# A nanobody against sulfide:quinone oxidoreductase

The target is sulfide:quinone oxidoreductase from Gammaproteobacteria.

Target sequence: MKAKQVTDDFAVAEQLTADDVDMMAAAGFKTIICNRPDGESHGQPLRAEIQAVAEDHDMVFKYIPVVSGQLSLEDVAAFTEALDEAPKPVLAYCRSGTRSIQLWGLASGLKGMAPEEVVRLGAQAGYDLNGVAGWLAQQSEG

Starting nanobody, numbered sequentially along the chain: DVQLQASGGGSVQAGGSLRLSCVASQNISNIKILGWYRQVPGSQRERVALILGLNIKYAGSVEGRFTISRDNAKNSIYLQMNNLKPEDSAVYYCRAALYNTYWGQGTQVTVSS

Folding the sequences together gives this model.
């Protein structure tokens, strides 16, 4: 597993293993955010296991579970708060990284990043954030 | 930097009302993340009311009783608090996020039985 860099301070990843957390700590990440609810897939590591390894490395761990297809404004609010509070750099993960980078894109756009920059950084990391950009553009109508 | 000055706190009996104000040092028209948070000593700061773009969200414990609003002409954010309960007692902080996040200094709300 590799971190997919989005900005200097933020990366996303697919589902982490305990060994992946050791590698993220060695790479200098200070915070892990889990966006994946427990029990989505057979054999999925429990969030508590990932959290325990992260905290053994003195990393901050935050749990903001998003059910696939059900990303809400409450999730965005929580994610903006987590990004404000979290020691950087931050790694956020879910199954594929998609939910994590969508949350990042919404939060960053609401904080003033241009929607086209959200799309560009998403694509650089391997994700299509055009839907996020469309929603953000509607928030700027006035 | 945006500087935020919160005011309007005070002591009130349960069932009463208060209106919190937060004045920004600069124009807030382009700020899409504005909110009110509260903190009881020894606890984490909790979200009370939030403007996210064109959307407004409230904590379940205050929905129907509290109303967040903004007045861009006055660079101000408000929290109208009605039917106050003792559990609403806390320091209330306003928040604005544009590239960075800025917090007000807090205003104390005390609700007595």
């Amino acid at each position: 597993m590799k971190a997919k860099q989005v900005t200097d301070d933020f990366a996303v990843a697919e589902q982490l293993t305990a060994d992946d957390v050791d590698m993220m700590a060695a790479a200098g990440f200070k915070t892990i955010i889990c966006n994946r609810p427990d029990g989505e897939s057979h054999g999925q590591p429990l969030r508590a296991e990932i959290q325990a390894v992260a905290e053994d490395h003195d990393m901050v761990f935050k749990y903001i579970p998003v059910v696939s297809g059900q990303l809400s404004l409450e999730d965005v609010a929580a994610f903006t708060e987590a990004l404000d509070e979290a020691p950087k750099p931050v790694l956020a993960y879910c199954r594929s990284g998609t939910r994590s980078i969508q949350l990042w894109g919404l939060a960053s756009g609401l904080k003033g990043m241009a929607p086209e920059e959200v799309v560009r950084l998403g694509a650089q990391a391997g994700y299509d954030l055009n839907g996020v950009a469309g929603w953000l553009a509607q928030q700027s109508e006035g | 930097d945006v500087q935020l000055q919160a005011s309007g706190g005070g002591s009130v009996q349960a069932g009463g009302s208060l209106r919190l104000s937060c004045v920004a040092s600069q124009n807030i028209s382009n700020i899409k993340i504005l909110g009110w948070y509260r903190q009881v000593p020894g606890s984490q700061r909790e979200r009370v009311a939030l403007i996210l773009g064109l959307n407004i969200k409230y904590a379940g414990s205050v929905e129907g009783r509290f109303t967040i609003s903004r007045d861009n002409a006055k660079n101000s954010i408000y929290l109208q608090m009605n039917n106050l309960k003792p559990e609403d007692s806390a320091v209330y902080y306003c928040r604005a996020a544009l590239y960075n996040t800025y917090w007000g200094q807090g205003t104390q709300v005390t609700v007595s039985s």

All structures and binding effects here are computed predictions rather than laboratory measurements.

## The loops facing target Leu110 and Asp84

Round 1 swaps the binder's Gly53 to Phe in CDR2, and it comes out far behind in the prediction against the reference, the best design so far, which is initially the starting nanobody. The glycine only grazes target Leu110 and Gln139, and the variant cannot be placed reliably. A rigid ring may need more room than this spot offers.

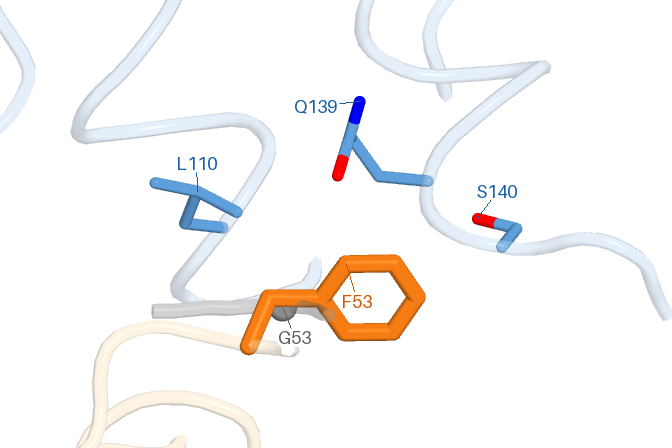
Gly53 to Phe near target Leu110, Gln139 and Ser140, with the old residue gray, the new one orange and target residues blue. These views use one predicted model apiece and draw its polar contacts as dashes; the description keeps to bonds found in a majority of the models.

Round 2 takes Lys32 to Leu in CDR1, and predicted affinity falls sharply. The lysine lies against target Leu110, Gln139 and Ser140, whereas the leucine variant has no dependable binding mode. That partly greasy, partly polar patch probably suits a long chain with a polar tip.

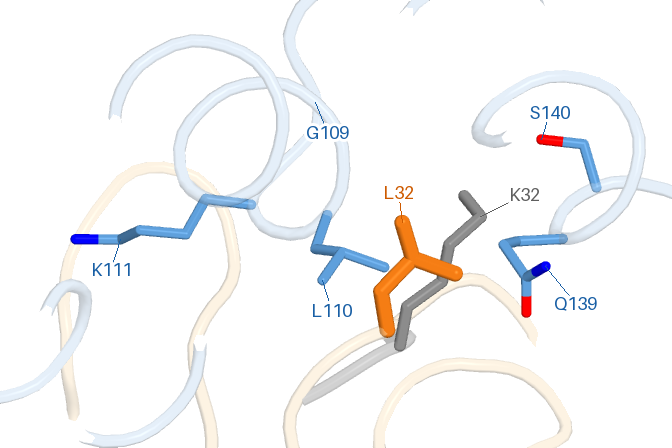
Lys32 to Leu, overlaid on the reference pose beside target Leu110, Gln139 and Ser140.

In round 3, Arg95 to Pro in CDR3 is predicted to weaken binding greatly. The arginine hydrogen-bonds to target Thr80 and forms a salt bridge with Asp84. Proline can do neither and may also distort the backbone; no convincing complex emerges.

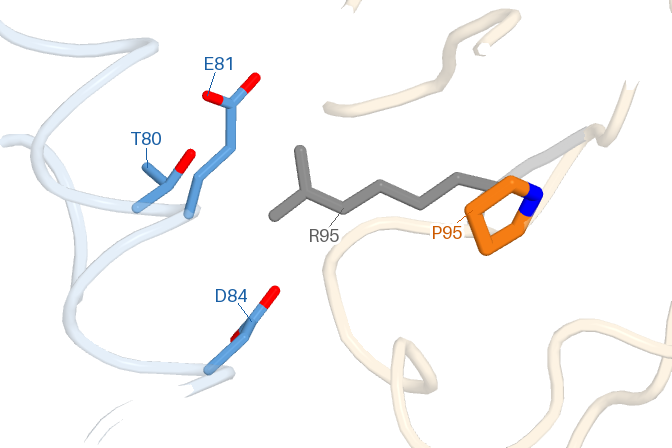
Arg95 to Pro, overlaid on the reference pose beside target Thr80, Glu81 and Asp84.

## CDR2 against the target's helices

With Leu52 to Thr in round 4, the modelled interface deteriorates badly. The binder's leucine rests on target Leu73 and Ala77, a hydrophobic patch that a shorter, polar side chain would probably cover poorly. The variant's placement is uncertain.

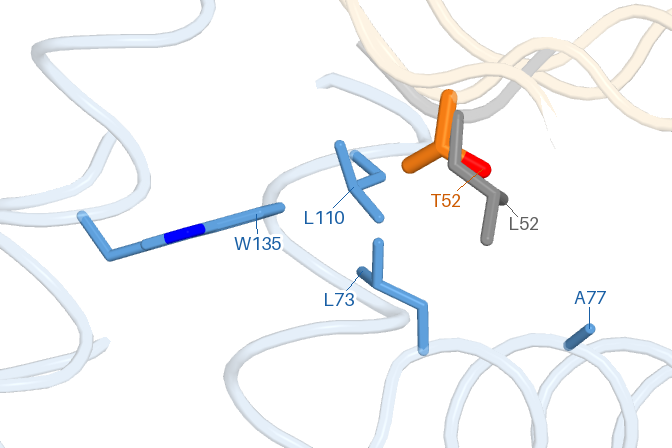
Leu52 to Thr, overlaid on the reference pose near target Leu73, Ala77 and Leu110.

Round 5 tries Leu52 to Val, which comes out behind in the prediction, though less severely than threonine. Again there is no trustworthy pose. Since valine and threonine are similar in shape, hydrophobicity seems to help, but reaching target Leu73 and Ala77 may take leucine's length.

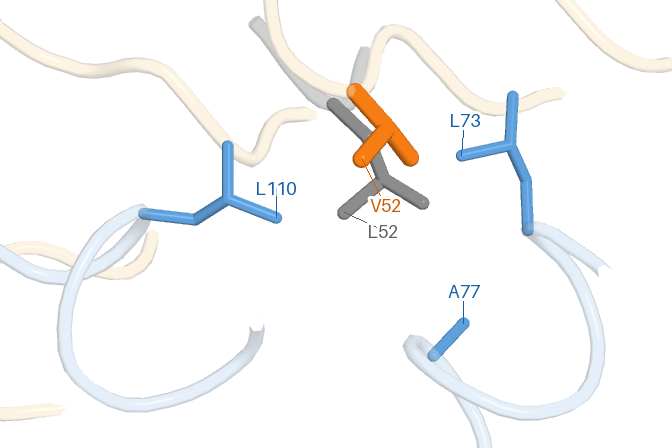
Leu52 to Val near target Leu73, Ala77 and Leu110.

Round 6, Leu54 to Val, leaves predicted affinity about level. Both residues hydrogen-bond to target Gln139 through the binder's backbone, which may explain the tolerance. Valine also leans on that glutamine without evident benefit, and the reference keeps leucine.

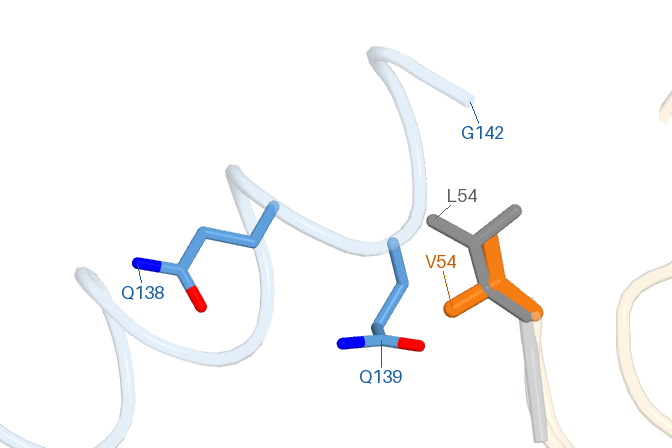
Leu54 to Val beside target Gln138, Gln139 and Gly142.

## Around target Leu110 and Lys111

Round 7 swaps Ile33 to Phe in CDR1, and predicted affinity drops steeply. Isoleucine sits against target Leu110, while the variant finds no reliable position. The ring keeps the hydrophobic character, so size or shape is the likelier problem.

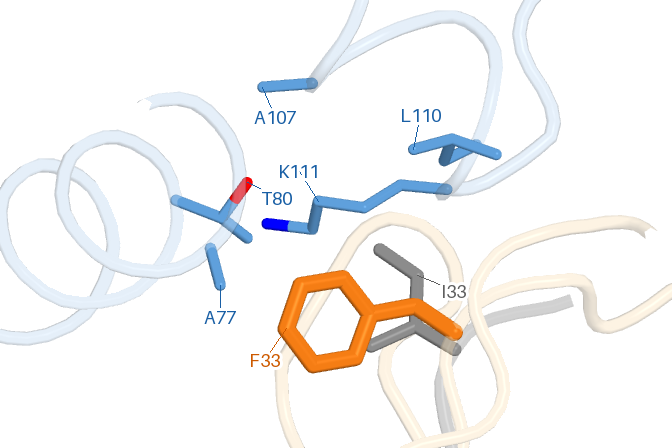
Ile33 to Phe near target Thr80, Leu110 and Lys111.

Asn100 to Thr, the CDR3 swap of round 8, is predicted to weaken binding. Asparagine just brushes target Lys111, and threonine makes no consistent contact. So marginal an interaction hardly explains the loss.

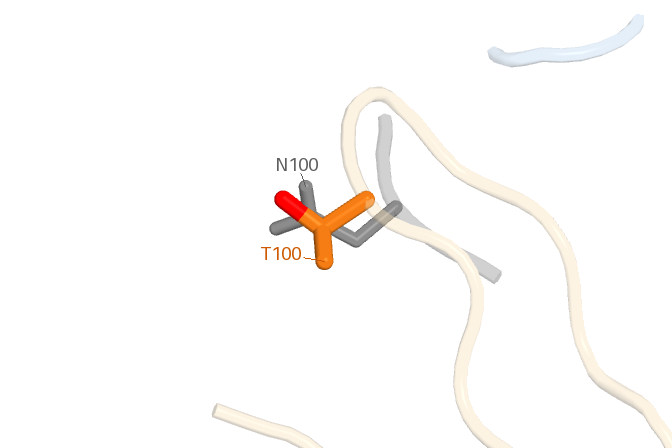
Asn100 to Thr, with no target residue close enough to draw.

Round 9 takes Asn100 to Gly, and the prediction is essentially unchanged, so asparagine stays. Glycine retains the faint contact with target Lys111. The asparagine side chain thus looks dispensable, and threonine's cost may come from its β-branch constraining the loop.

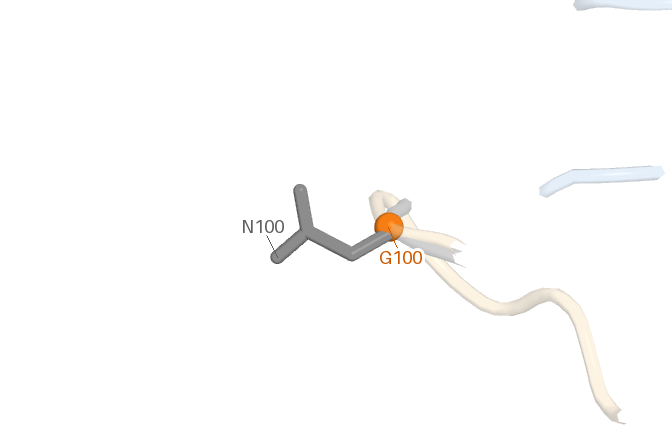
Asn100 to Gly, with no target residue within drawing distance.

In round 10, Gly53 to Leu makes the modelled interface deteriorate. Where glycine hardly reached the target, leucine presses on target Leu110, Trp135 and Gln139. However, binder Lys32 loses contact with target Leu110 and Ser140, and framework Arg47 leaves target Ala77. The added bulk seems to gain local packing by unseating other parts of the nanobody.

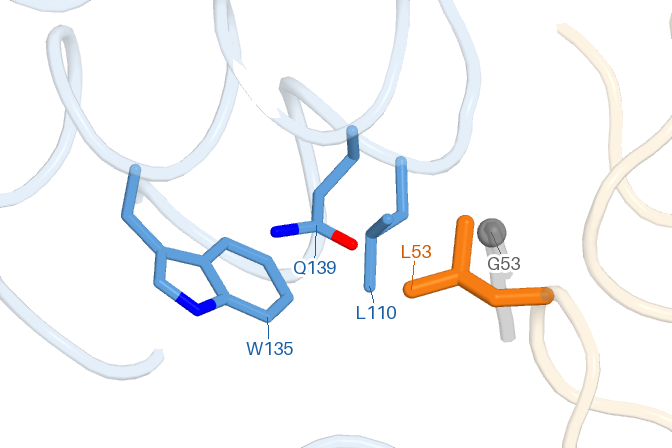
Gly53 to Leu beside target Leu110, Trp135 and Gln139.

Round 11 swaps Ile33 to Leu, and predicted affinity rises. Leucine keeps the contact with target Leu110 and adds Thr80, although binder Leu52 slips off target Ala77. Moving the branch point outward apparently improves the fit without phenylalanine's extra volume. This variant becomes the reference.

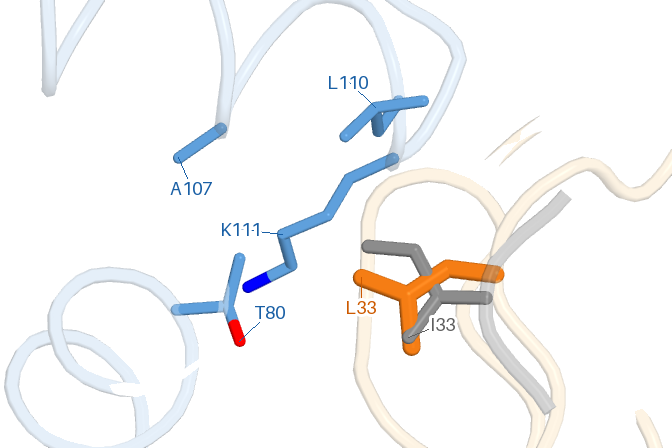
Ile33 to Leu near target Thr80, Ala107 and Leu110.

Round 12 repeats Lys32 to Leu on the new reference, and it comes out far behind in the prediction. The complex is again poorly defined. Leucine next door evidently does not make up for losing the lysine that spans target Leu110, Gln139 and Ser140.

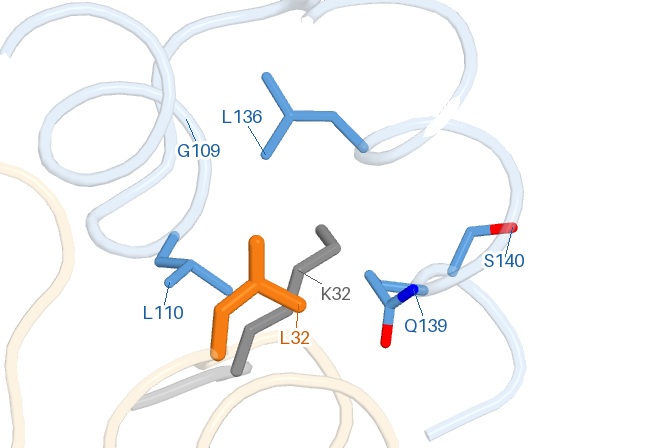
Lys32 to Leu, superposed on the reference pose near target Leu110, Gln139 and Ser140.

Lys32 to Pro follows in round 13, with a large fall in predicted affinity. No credible pose replaces the one in which lysine meets target Leu110, Gln139 and Ser140. Like leucine, proline lacks the reach and the charged tip, either of which could matter.

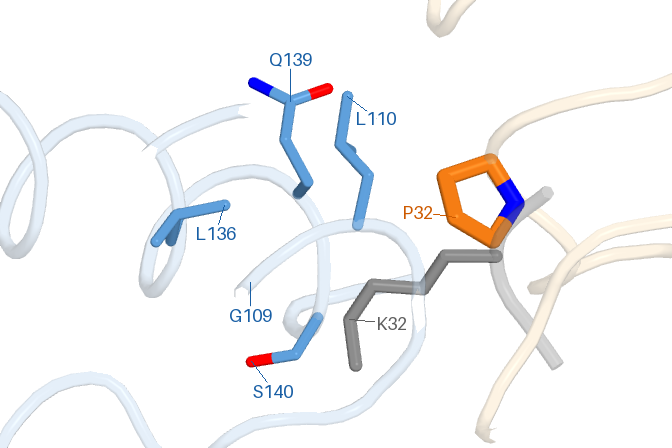
Lys32 to Pro near target Leu110, Gln139 and Ser140.

Round 14, Gly53 to Asn, is predicted to weaken binding severely. An amide could in principle pair with target Gln139, which glycine only skims, yet the variant cannot be positioned with confidence. With aromatic, aliphatic and polar replacements all behind, glycine's smallness or backbone freedom is probably what counts.

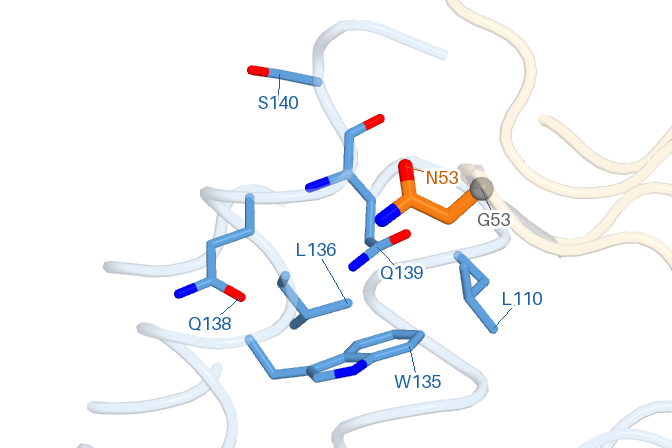
Gly53 to Asn, superposed on the reference pose near target Leu110, Trp135 and Gln139.

Round 15 swaps Ala97 to Asp in CDR3, and the modelled interface improves greatly. Alanine simply rests against target Lys111; aspartate keeps that contact and adds a salt bridge. Binder Arg95 loses its own bridge to target Asp84 and now lies near the like charge of Lys111, but the new ion pair appears to outweigh both costs. Asp97 joins Leu33 in the reference.

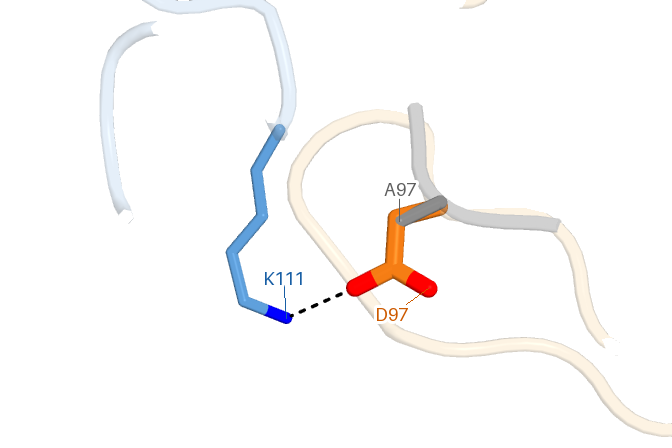
Ala97 to Asp beside target Lys111.

## The flanks at target Leu73 and Gly112

In round 16, Lys57 to Ile in CDR2 comes out ahead in the prediction and is carried forward. Isoleucine still touches target Leu73 and Glu74 but gives up lysine's salt bridge to the latter. Elsewhere, binder Arg95 regains its bridge to target Asp84, an acid now also close to binder Asp97. Target Thr80 loses its contacts with binder Leu33 and Arg95, and target Ala77 loses binder Leu50. A hydrophobic neighbour may suit Leu73 better, though so many shifts leave the cause uncertain.

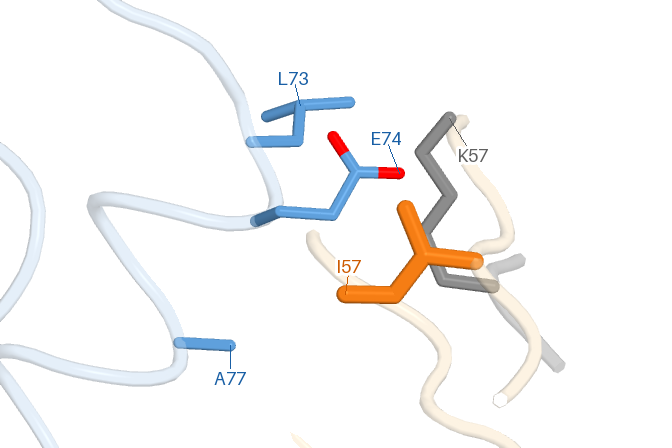
Lys57 to Ile near target Leu73, Glu74 and Ala77.

Round 17 tries Tyr99 to Phe in CDR3; predicted affinity holds roughly steady, and the reference retains tyrosine. The hydroxyl's hydrogen bond to the backbone of target Gly112 disappears, while packing there and the main-chain bond to target Lys111 persist. The contacts with target Thr80 and Ala77 lost in the previous round return, and binder Arg95 and Asp97 both disengage from target Asp84. The hydroxyl seems to add little, unless these shifts mask its loss.

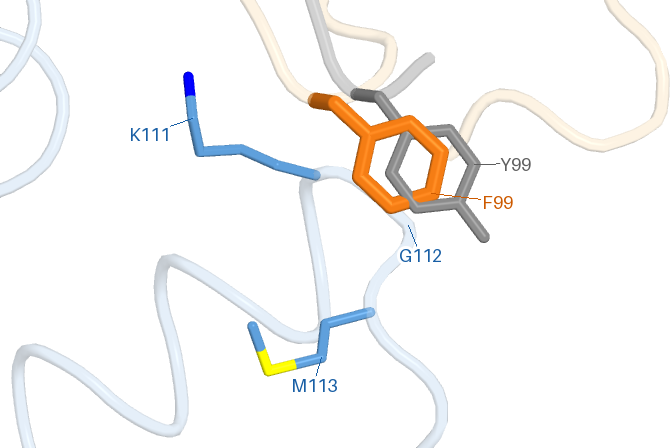
Tyr99 to Phe beside target Lys111, Gly112 and Met113.

Round 18 takes Leu52 to Tyr, and the modelled interface deteriorates sharply. In this reference, leucine contacts target Leu73 and Leu110. Tyrosine keeps Leu110 and picks up Val76 and Ala77, but abandons Leu73. Together with the threonine and valine results, this suggests a site matched to leucine's size and shape.

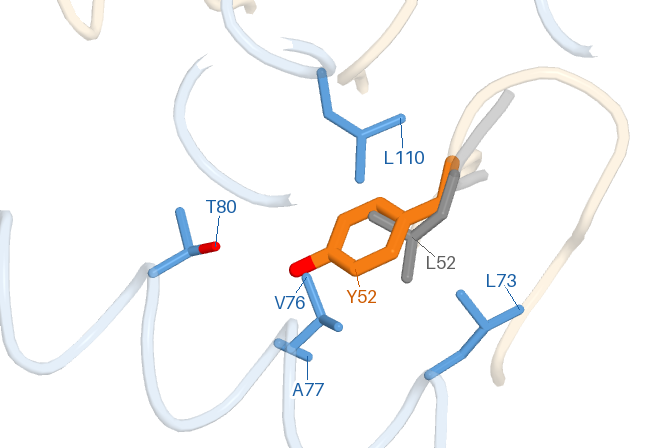
Leu52 to Tyr near target Leu73, Val76, Ala77 and Leu110.

## The interface as a whole

The best design is the reference from round 16, carrying Ile33 to Leu, Lys57 to Ile and Ala97 to Asp. It comes out far ahead of the start in the prediction, with a confidently modelled interface.

Final sequence: DVQLQASGGGSVQAGGSLRLSCVASQNISNIKLLGWYRQVPGSQRERVALILGLNIIYAGSVEGRFTISRDNAKNSIYLQMNNLKPEDSAVYYCRADLYNTYWGQGTQVTVSS

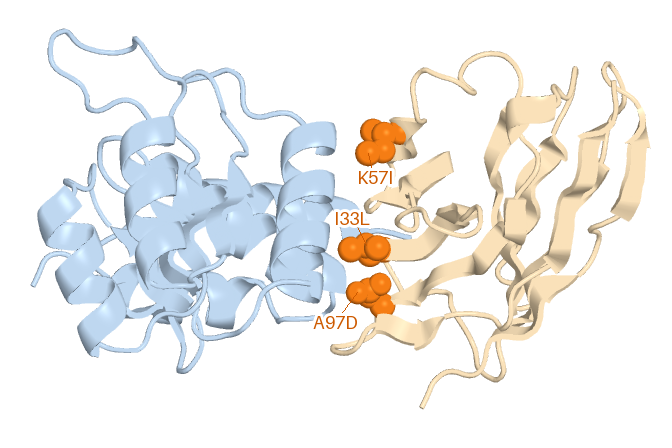
The final complex, with the target pale blue, the binder pale orange and side chains that differ from the start as orange spheres.

The predictions favor an acid at binder position 97 to pair with target Lys111, the largest single gain. Over target Leu73 and Leu110 they favor closely fitted aliphatic side chains, namely leucine at binder positions 33 and 52 and isoleucine at 57. They also favor keeping the binder's long Lys32, its small Gly53, and Arg95 opposite target Asp84, although only proline tests that arginine.

Binder Tyr37 and Arg47 engage target Glu81, binder Asn55 bonds to target Gln139, and binder Thr101 to target Lys111, but no swap tests their importance. Positions 54 and 99, which bond through their backbones, tolerate conservative changes.

In the binder, the predictions argue against aromatic rings at 33 and 52, shorter side chains at 32 and 52, proline at 95, threonine at 100, and filling the space at 53, even when doing so adds local contacts.